Designing a minibinder against a TlpA family protein disulfide reductase

The target is a TlpA family protein disulfide reductase from Bacteroidota.

Target sequence: MKKLFFIFTLCGFSMLLSAQPLFKNIVGQKAPALVVEKWLSKKPNTKGKFVIVDFWATWCAPCRQAIPHMNSISQKFKKDVVVIGLSSETEEKVKAMKNPTIDYFSAVDSRKTTQTVLEIRGIPNIMIINPKQRVVWQGHPMELTDQDIQKFIDDYKTKK

Starting binder sequence: QSANEYLYNSSRELFKKGKELAKKEKFEELIELFKKRKKKFEKWVEKNKDKYSKEQLKKIKEDFNQSLAYYFFRHSNLIAQYKLKRLLQ

Computed backbone of the complex, before any changes:
């Protein structure tokens, strides 16, 4: 009786811990300030453009595996979209990674300022911001398709 | 196909199929999906091991295992969230 009760209680507690959200949902809200300690690339001009922020780190294998996908997005949507990789590491750590190559804008914030405000519990994580600084999408880079991005652009132009 | 390309394609497939199973709350099938992916990776390593140094293979295996664990956690977390939501209704 006591062992069975303990087993049921432990299983219930484990499910509650497993159900916690992976990030704070702020879609439709104003984006938090993007805090950058240092740009590893040129600082982008984001005026009038969508901004895709990819929260990542060099130790994160799924983050590295998504970089080619993010490179493709940055090239294809160059006219309407700025892609920024924001690492929670030092400049030295990110620069030491030789493969894959990041072809988009790249920055570091080792203090995790924006990532902490977003309550991100796992990387990689994407936040997409429209030209009026509103968050239109949050999720995993593997969820993000060219069609999704084109729809965000088209919807924004229609609602102007 | 290179190791980076293999790992990317494997991770994208795990994410897509795992998300479909998570939406249907099919936890046992999610486990089977991930077991099958691990077996496929082991076959790929055996077929391609002579193309890489021992240190490169160690890194490839570590990257695969980290991604496998991450995607399994992500999809299991979604199932738990769906079940919790219904419990609290």
């Amino acid at each position: 009786m006591k062992k069975l009760f303990f087993i049921f209680t432990l299983c219930g507690f484990s499910m509650l811990l497993s159900a916690q959200p992976l990030f704070k949902n702020i879609v439709g809200q104003k984006a938090p300030a993007l805090v950058v300690e240092k740009w590893l690339s040129k600082k982008p001009n984001t005026k009038g453009k969508f901004v895709i922020v990819d929260f990542w780190a060099t130790w994160c294998a799924p983050c590295r595996q998504a970089i080619p996908h993010m490179n493709s997005i940055s090239q294809k949507f160059k006219k309407d979209v700025v892609v920024i990789g924001l690492s929670s590491e030092t400049e030295e750590k990110v620069k030491a990674m030789k493969n894959p190559t990041i072809d988009y804008f790249s920055a570091v914030d080792s203090r995790k300022t924006t990532q902490t405000v977003l309550e991100i519990r796992g990387i990689p994580n994407i936040m997409i911001i429209n030209p009026k600084q509103r968050v239109v999408w949050q999720g995993h880079p593997m969820e993000l398709t060219d069609q999704d991005i084109q729809k965000f652009i088209d919807d924004y132009k229609t609602k102007k | 196909q290179s190791a980076n390309e293999y790992l990317y394609n494997s991770s994208r497939e795990l994410f897509k199929k795992g998300k479909e199973l998570a939406k249907k709350e099919k936890f046992e099938e999610l486990i089977e999906l991930f077991k099958k992916r691990k077996k496929k990776f082991e076959k790929w390593v055996e077929k391609n091991k002579d193309k890489y140094s021992k240190e490169q293979l160690k890194k490839i295996k570590e990257d695969f295992n980290q991604s496998l664990a991450y995607y399994f956690f992500r999809h299991s977390n979604l199932i738990a969230q769906y079940k919790l939501k219904r419990l609290l209704q």

All structures and binding outcomes here are computed predictions, and none has been measured.

1. Y to F at position 8 vs. the starting design, our first baseline: predicted binding is stronger. In the binder's first helix, Y8 lies against target H69 and M142. F8 keeps both and adds target Q65 and A66, while binder S11 now meets target M142. Losing the hydroxyl probably lets the ring settle more closely into this patch. The mutant becomes the baseline.

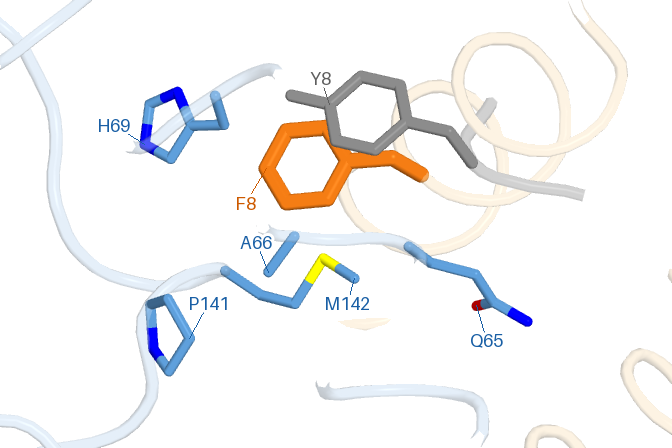
Y to F at position 8, with the old side chain in gray, the new one in orange, and target Q65, A66, H69, P141 and M142 in blue. Only one of the repeated predictions is pictured each time, with dashes for its possible hydrogen bonds; some don't hold up in repeat predictions, and the text doesn't count them.

2. Predicted binding after D to W at position 63, R to I at position 74 and Q to M at position 81 is far worse than that of the baseline. All three sit in the binder's third helix, where D63 forms a salt bridge with target R64, R74 forms another with target E143, and Q81 touches target A19. The mutant cannot be placed reliably on the target, so its contacts are unknown. Removing both charge pairs is a plausible cause. The baseline stands.

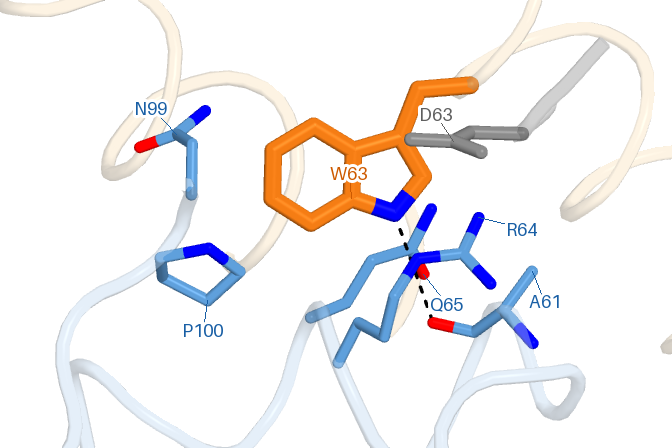
D to W at position 63, with target A61, R64, Q65, N99 and P100.

3. Changing N to Q at position 4, K to I at position 59 and D to I at position 63 severely compromises predicted affinity. Binder Q4 gains a hydrogen bond to the backbone of target Q65, and I59 removes a positive charge near target R64. I63 touches target A61, P62 and Q65 but cannot pair with R64. The binder shifts, and its F8 loses target Q65 and A66. The lost salt bridge may outweigh the gains, and we keep none of the changes.

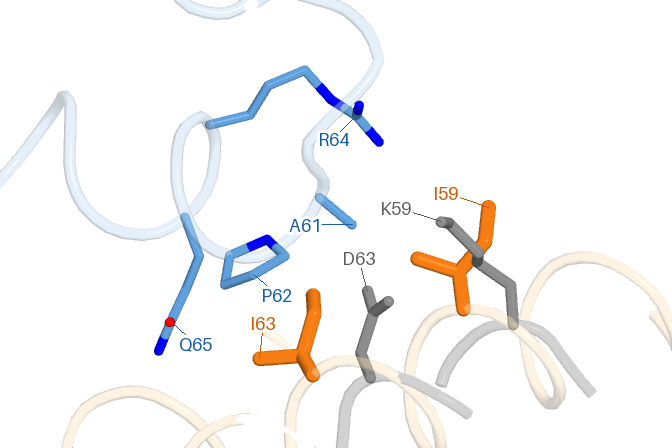
D to I at position 63 and K to I at position 59, with the old binder laid onto the new pose beside target A61, P62, R64 and Q65.

4. The mutant with H to L at position 75, set against the baseline, is a stronger predicted binder. Neither side chain makes lasting contact with the target. Elsewhere, binder E5, F8 and R12 gain contacts while S11, F15 and Y71 lose some, which offers no clear explanation. Leucine favors helices and may steady the third helix. L75 joins F8 in the baseline.

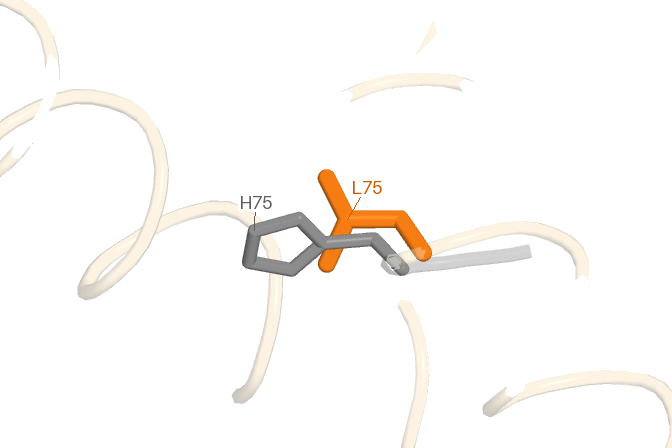
H to L at position 75, with no target residue near enough to draw.

5. Here is the call for I to M at position 79: predicted binding is flat. This third-helix position has no steady contact with the target before or after, so trading one hydrophobic side chain for another seems to matter little. The baseline keeps I79.

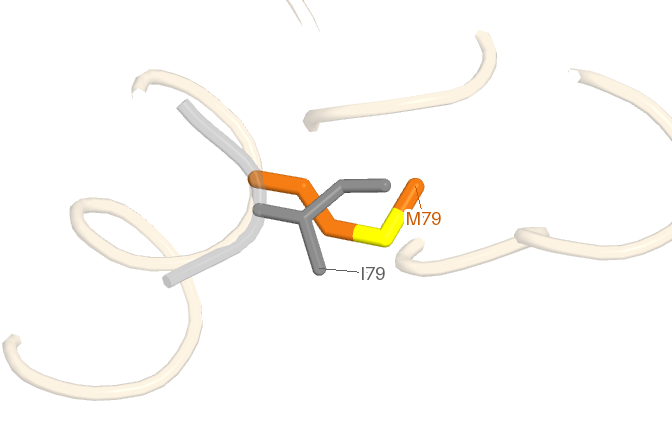
I to M at position 79, with no target residue near enough to draw.

6. F to W at position 15, K to H at position 59 and L to I at position 84 vs. the baseline: modelled binding is weaker. Binder W15 still lies against target M142 and E143 and adds a hydrogen bond to the latter, while H59 makes no lasting contact. I84 keeps target L16 but loses A19. Nearby, binder A80 loses target S18 and A19, and binder N77 loses its hydrogen bond to target Q20. This end of the third helix appears to loosen, though we cannot say which change is responsible. The baseline stays.

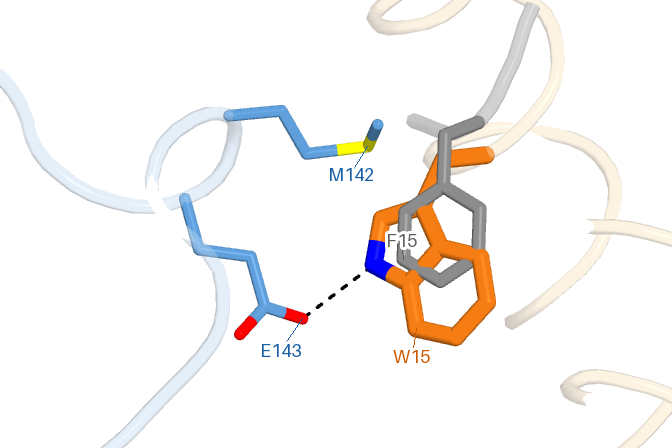
F to W at position 15, with target M142 and E143.

7. Predicted binding after N to P at position 77 is worse than that of the baseline. Binder N77 hydrogen-bonds to the backbone of target S18 and Q20 and rests against target L22. P77 does none of this, and binder A80 and Q81 also lose their hold on target A19. Proline cannot donate a hydrogen bond and tends to bend helices, which could explain both effects. We keep N77.

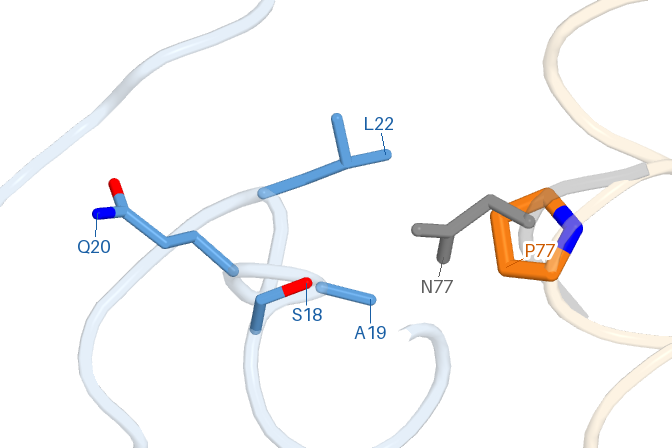
N to P at position 77, with target S18, A19, Q20 and L22.

8. Changing S to F at position 11, K to E at position 54 and R to E at position 86 boosts predicted affinity. Binder F11, like the serine before it, only grazes target Q65 and M142, and positions 54 and 86 have no steady target contact in either form. The visible gain is at binder Y71, which now meets target P62 and hydrogen-bonds to target H140. The effect may be indirect, and no single change can take the credit. All three enter the baseline.

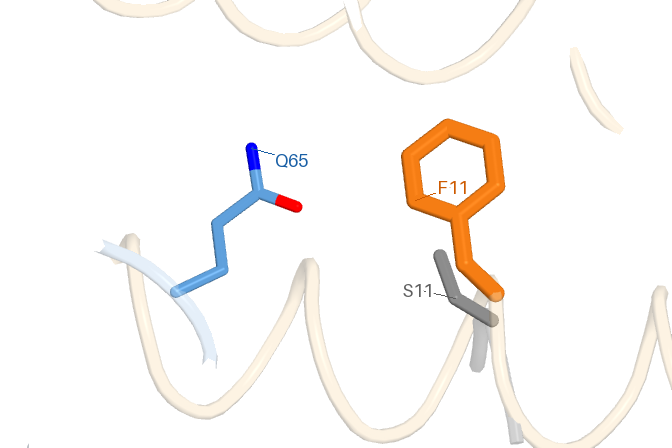
S to F at position 11, with target Q65.

9. The mutant with L to I at position 84, set against the baseline, is predicted to be an equivalent binder. I84 keeps target L16 and A19 and adds M15, while binder R12 loses its hydrogen bond to target M142. Either aliphatic shape seems to suit this hydrophobic patch, suggesting that this change alone does not account for mutant 6. The baseline retains L84.

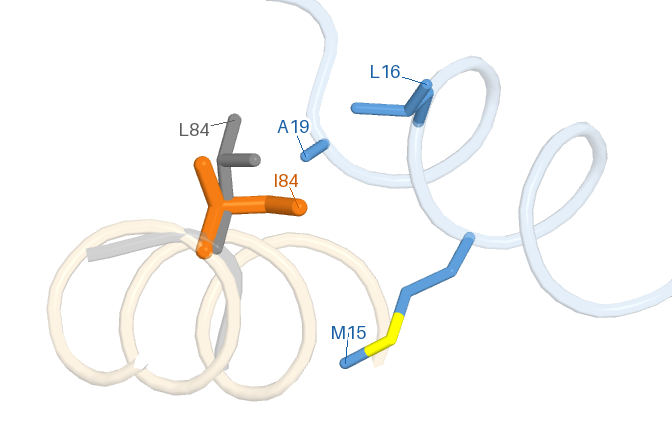
L to I at position 84, with target M15, L16 and A19.

10. Here is the call for R to W at position 12: predicted binding is down. In the first helix, R12 donates a hydrogen bond to the backbone of target M142. W12 instead lies against target H69, M142 and T145, and binder E5 loses target P68. Mutant 9 loses the same hydrogen bond at no evident cost, so the bulky ring or the missing charge may matter more. R12 stays.

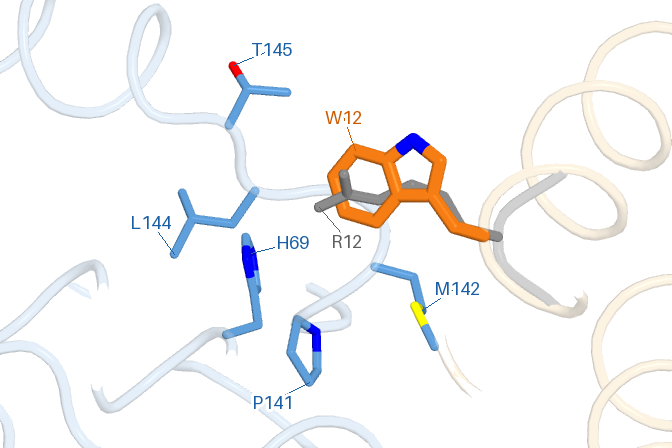
R to W at position 12, with target H69, P141, M142, L144 and T145.

11. F to M at position 8, R to Y at position 74 and A to M at position 80 vs. the baseline: predicted binding is far weaker. Binder M8 touches only target P68, leaving the patch that the ring covered. Y74 keeps target L22 and H140 but gives up the salt bridge to E143, and M80 keeps target A19 but loses S18. The lost ring and charge pair are likely contributors, although their shares cannot be separated. The baseline is unchanged.

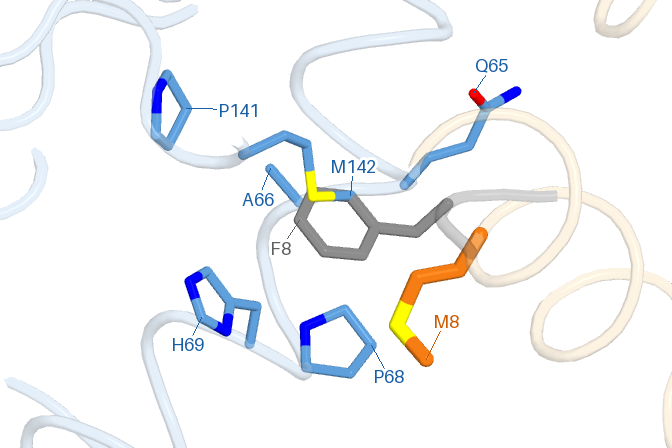
F to M at position 8, with target Q65, A66, P68, H69, P141 and M142.

12. Computed binding after N to T at position 4, K to Q at position 59 and Y to F at position 70 is worse than that of the baseline. Binder T4 picks up target P68 as binder E5 loses it, and Q59 removes the like charge beside target R64. F70 keeps the ring contacts with target P62, I123 and H140 and adds P124, but has no hydroxyl to bond to H140. That loss may contribute, though it is not tested alone. We discard the mutant.

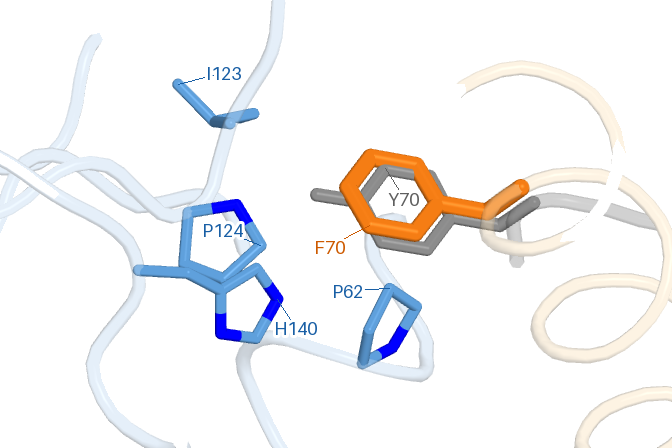
Y to F at position 70, with target P62, I123, P124 and H140.

13. Changing D to F at position 63, S to T at position 67 and A to L at position 80 severely compromises expected affinity. In the baseline, D63 pairs with target R64, S67 hydrogen-bonds to target Q65, and A80 fits against target S18 and A19. No dependable bound arrangement emerges for the mutant. We can only infer that the lost charge, or added bulk at closely fitted positions, disrupts the interface. The baseline holds.

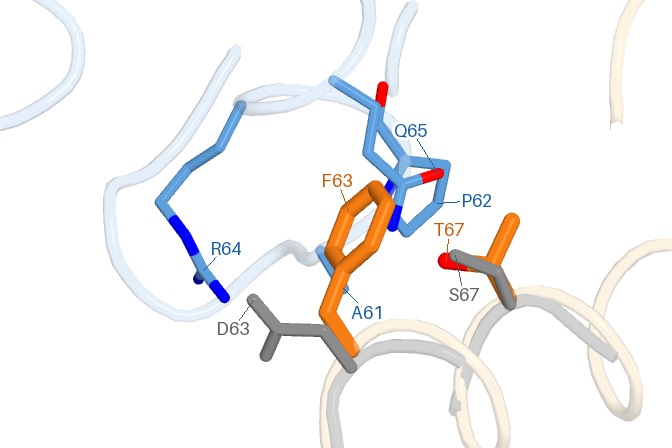
D to F at position 63 and S to T at position 67, with the mutant laid onto the earlier pose beside target A61, P62, R64 and Q65.

14. The mutant with Y to H at position 71, set against the baseline, is modelled as an equivalent binder. Y71 touches target P62, H140 and M142 and hydrogen-bonds to H140, whereas the smaller H71 reaches only M142. Binder R12, Q66 and Y70 also lose contacts. The contacts do not explain why so little changes overall. We retain Y71.

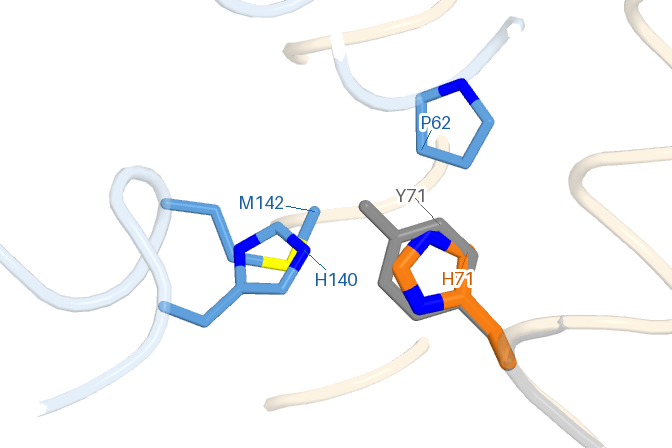
Y to H at position 71, with target P62, H140 and M142.

15. Here is the call for R to D at position 12, Q to Y at position 66 and A to E at position 80: predicted binding is sharply down. In the baseline, R12 hydrogen-bonds to the backbone of target M142, Q66 to that of target W59 and A61, and A80 sits against target S18 and A19. The mutant's placement is too uncertain to read contacts from. Aspartate and tyrosine probably cannot reproduce those bonds, and glutamate may be too large and charged for the alanine's site. None is kept.

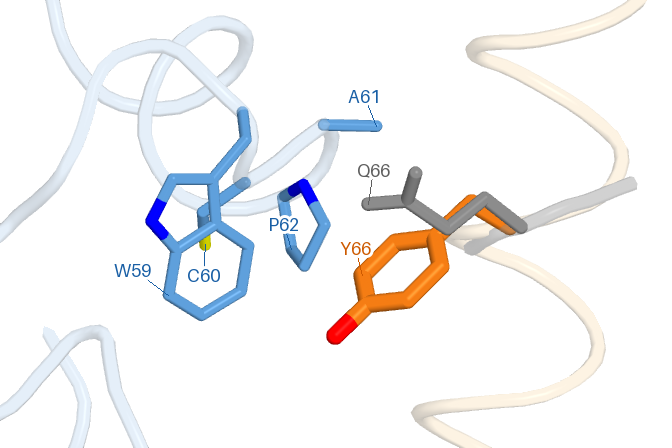
Q to Y at position 66, with the mutant laid onto the earlier pose beside target W59, C60, A61 and P62.

The best design overall is mutant 8, which is predicted to bind far better than the start and has a confidently modelled interface. It carries Y to F at position 8, S to F at position 11, K to E at position 54, H to L at position 75 and R to E at position 86.

Final binder sequence: QSANEYLFNSFRELFKKGKELAKKEKFEELIELFKKRKKKFEKWVEKNKDKYSEEQLKKIKEDFNQSLAYYFFRLSNLIAQYKLKELLQ

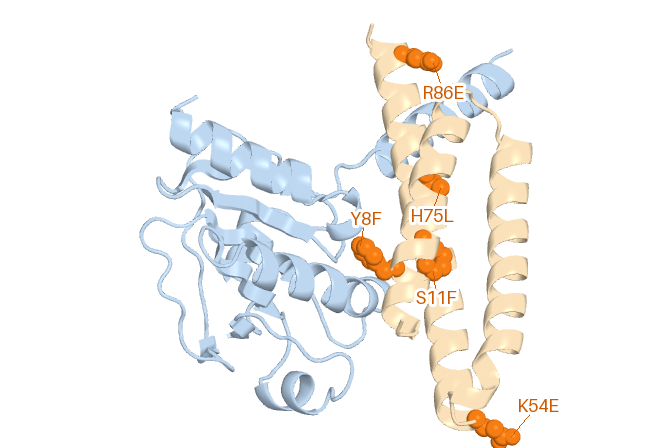
The final complex, with the target in pale blue, the binder in pale orange and the side chains that differ from the start as orange spheres.

What does this target want from a binder? In the first helix, the predictions favor phenylalanine at position 8, against target Q65, A66, H69 and M142, and arginine over tryptophan at position 12. In the third helix, they favor asparagine over proline at position 77, where it bonds to the target backbone, and leucine at position 75, off the interface. Position 84 accepts leucine or isoleucine, and position 71 tyrosine or histidine.

Less certainly, because the evidence comes from combined changes, the predictions favor an acid at position 63 facing target R64, a base at 74 facing target E143, hydrogen-bonding side chains at 66 and 67, tyrosine at 70 and a small residue at 80, along with binder F11, E54 and E86 as a set. They argue against trading salt bridges for hydrophobic contacts, crowding closely fitted positions and putting proline in the third helix where it meets the target.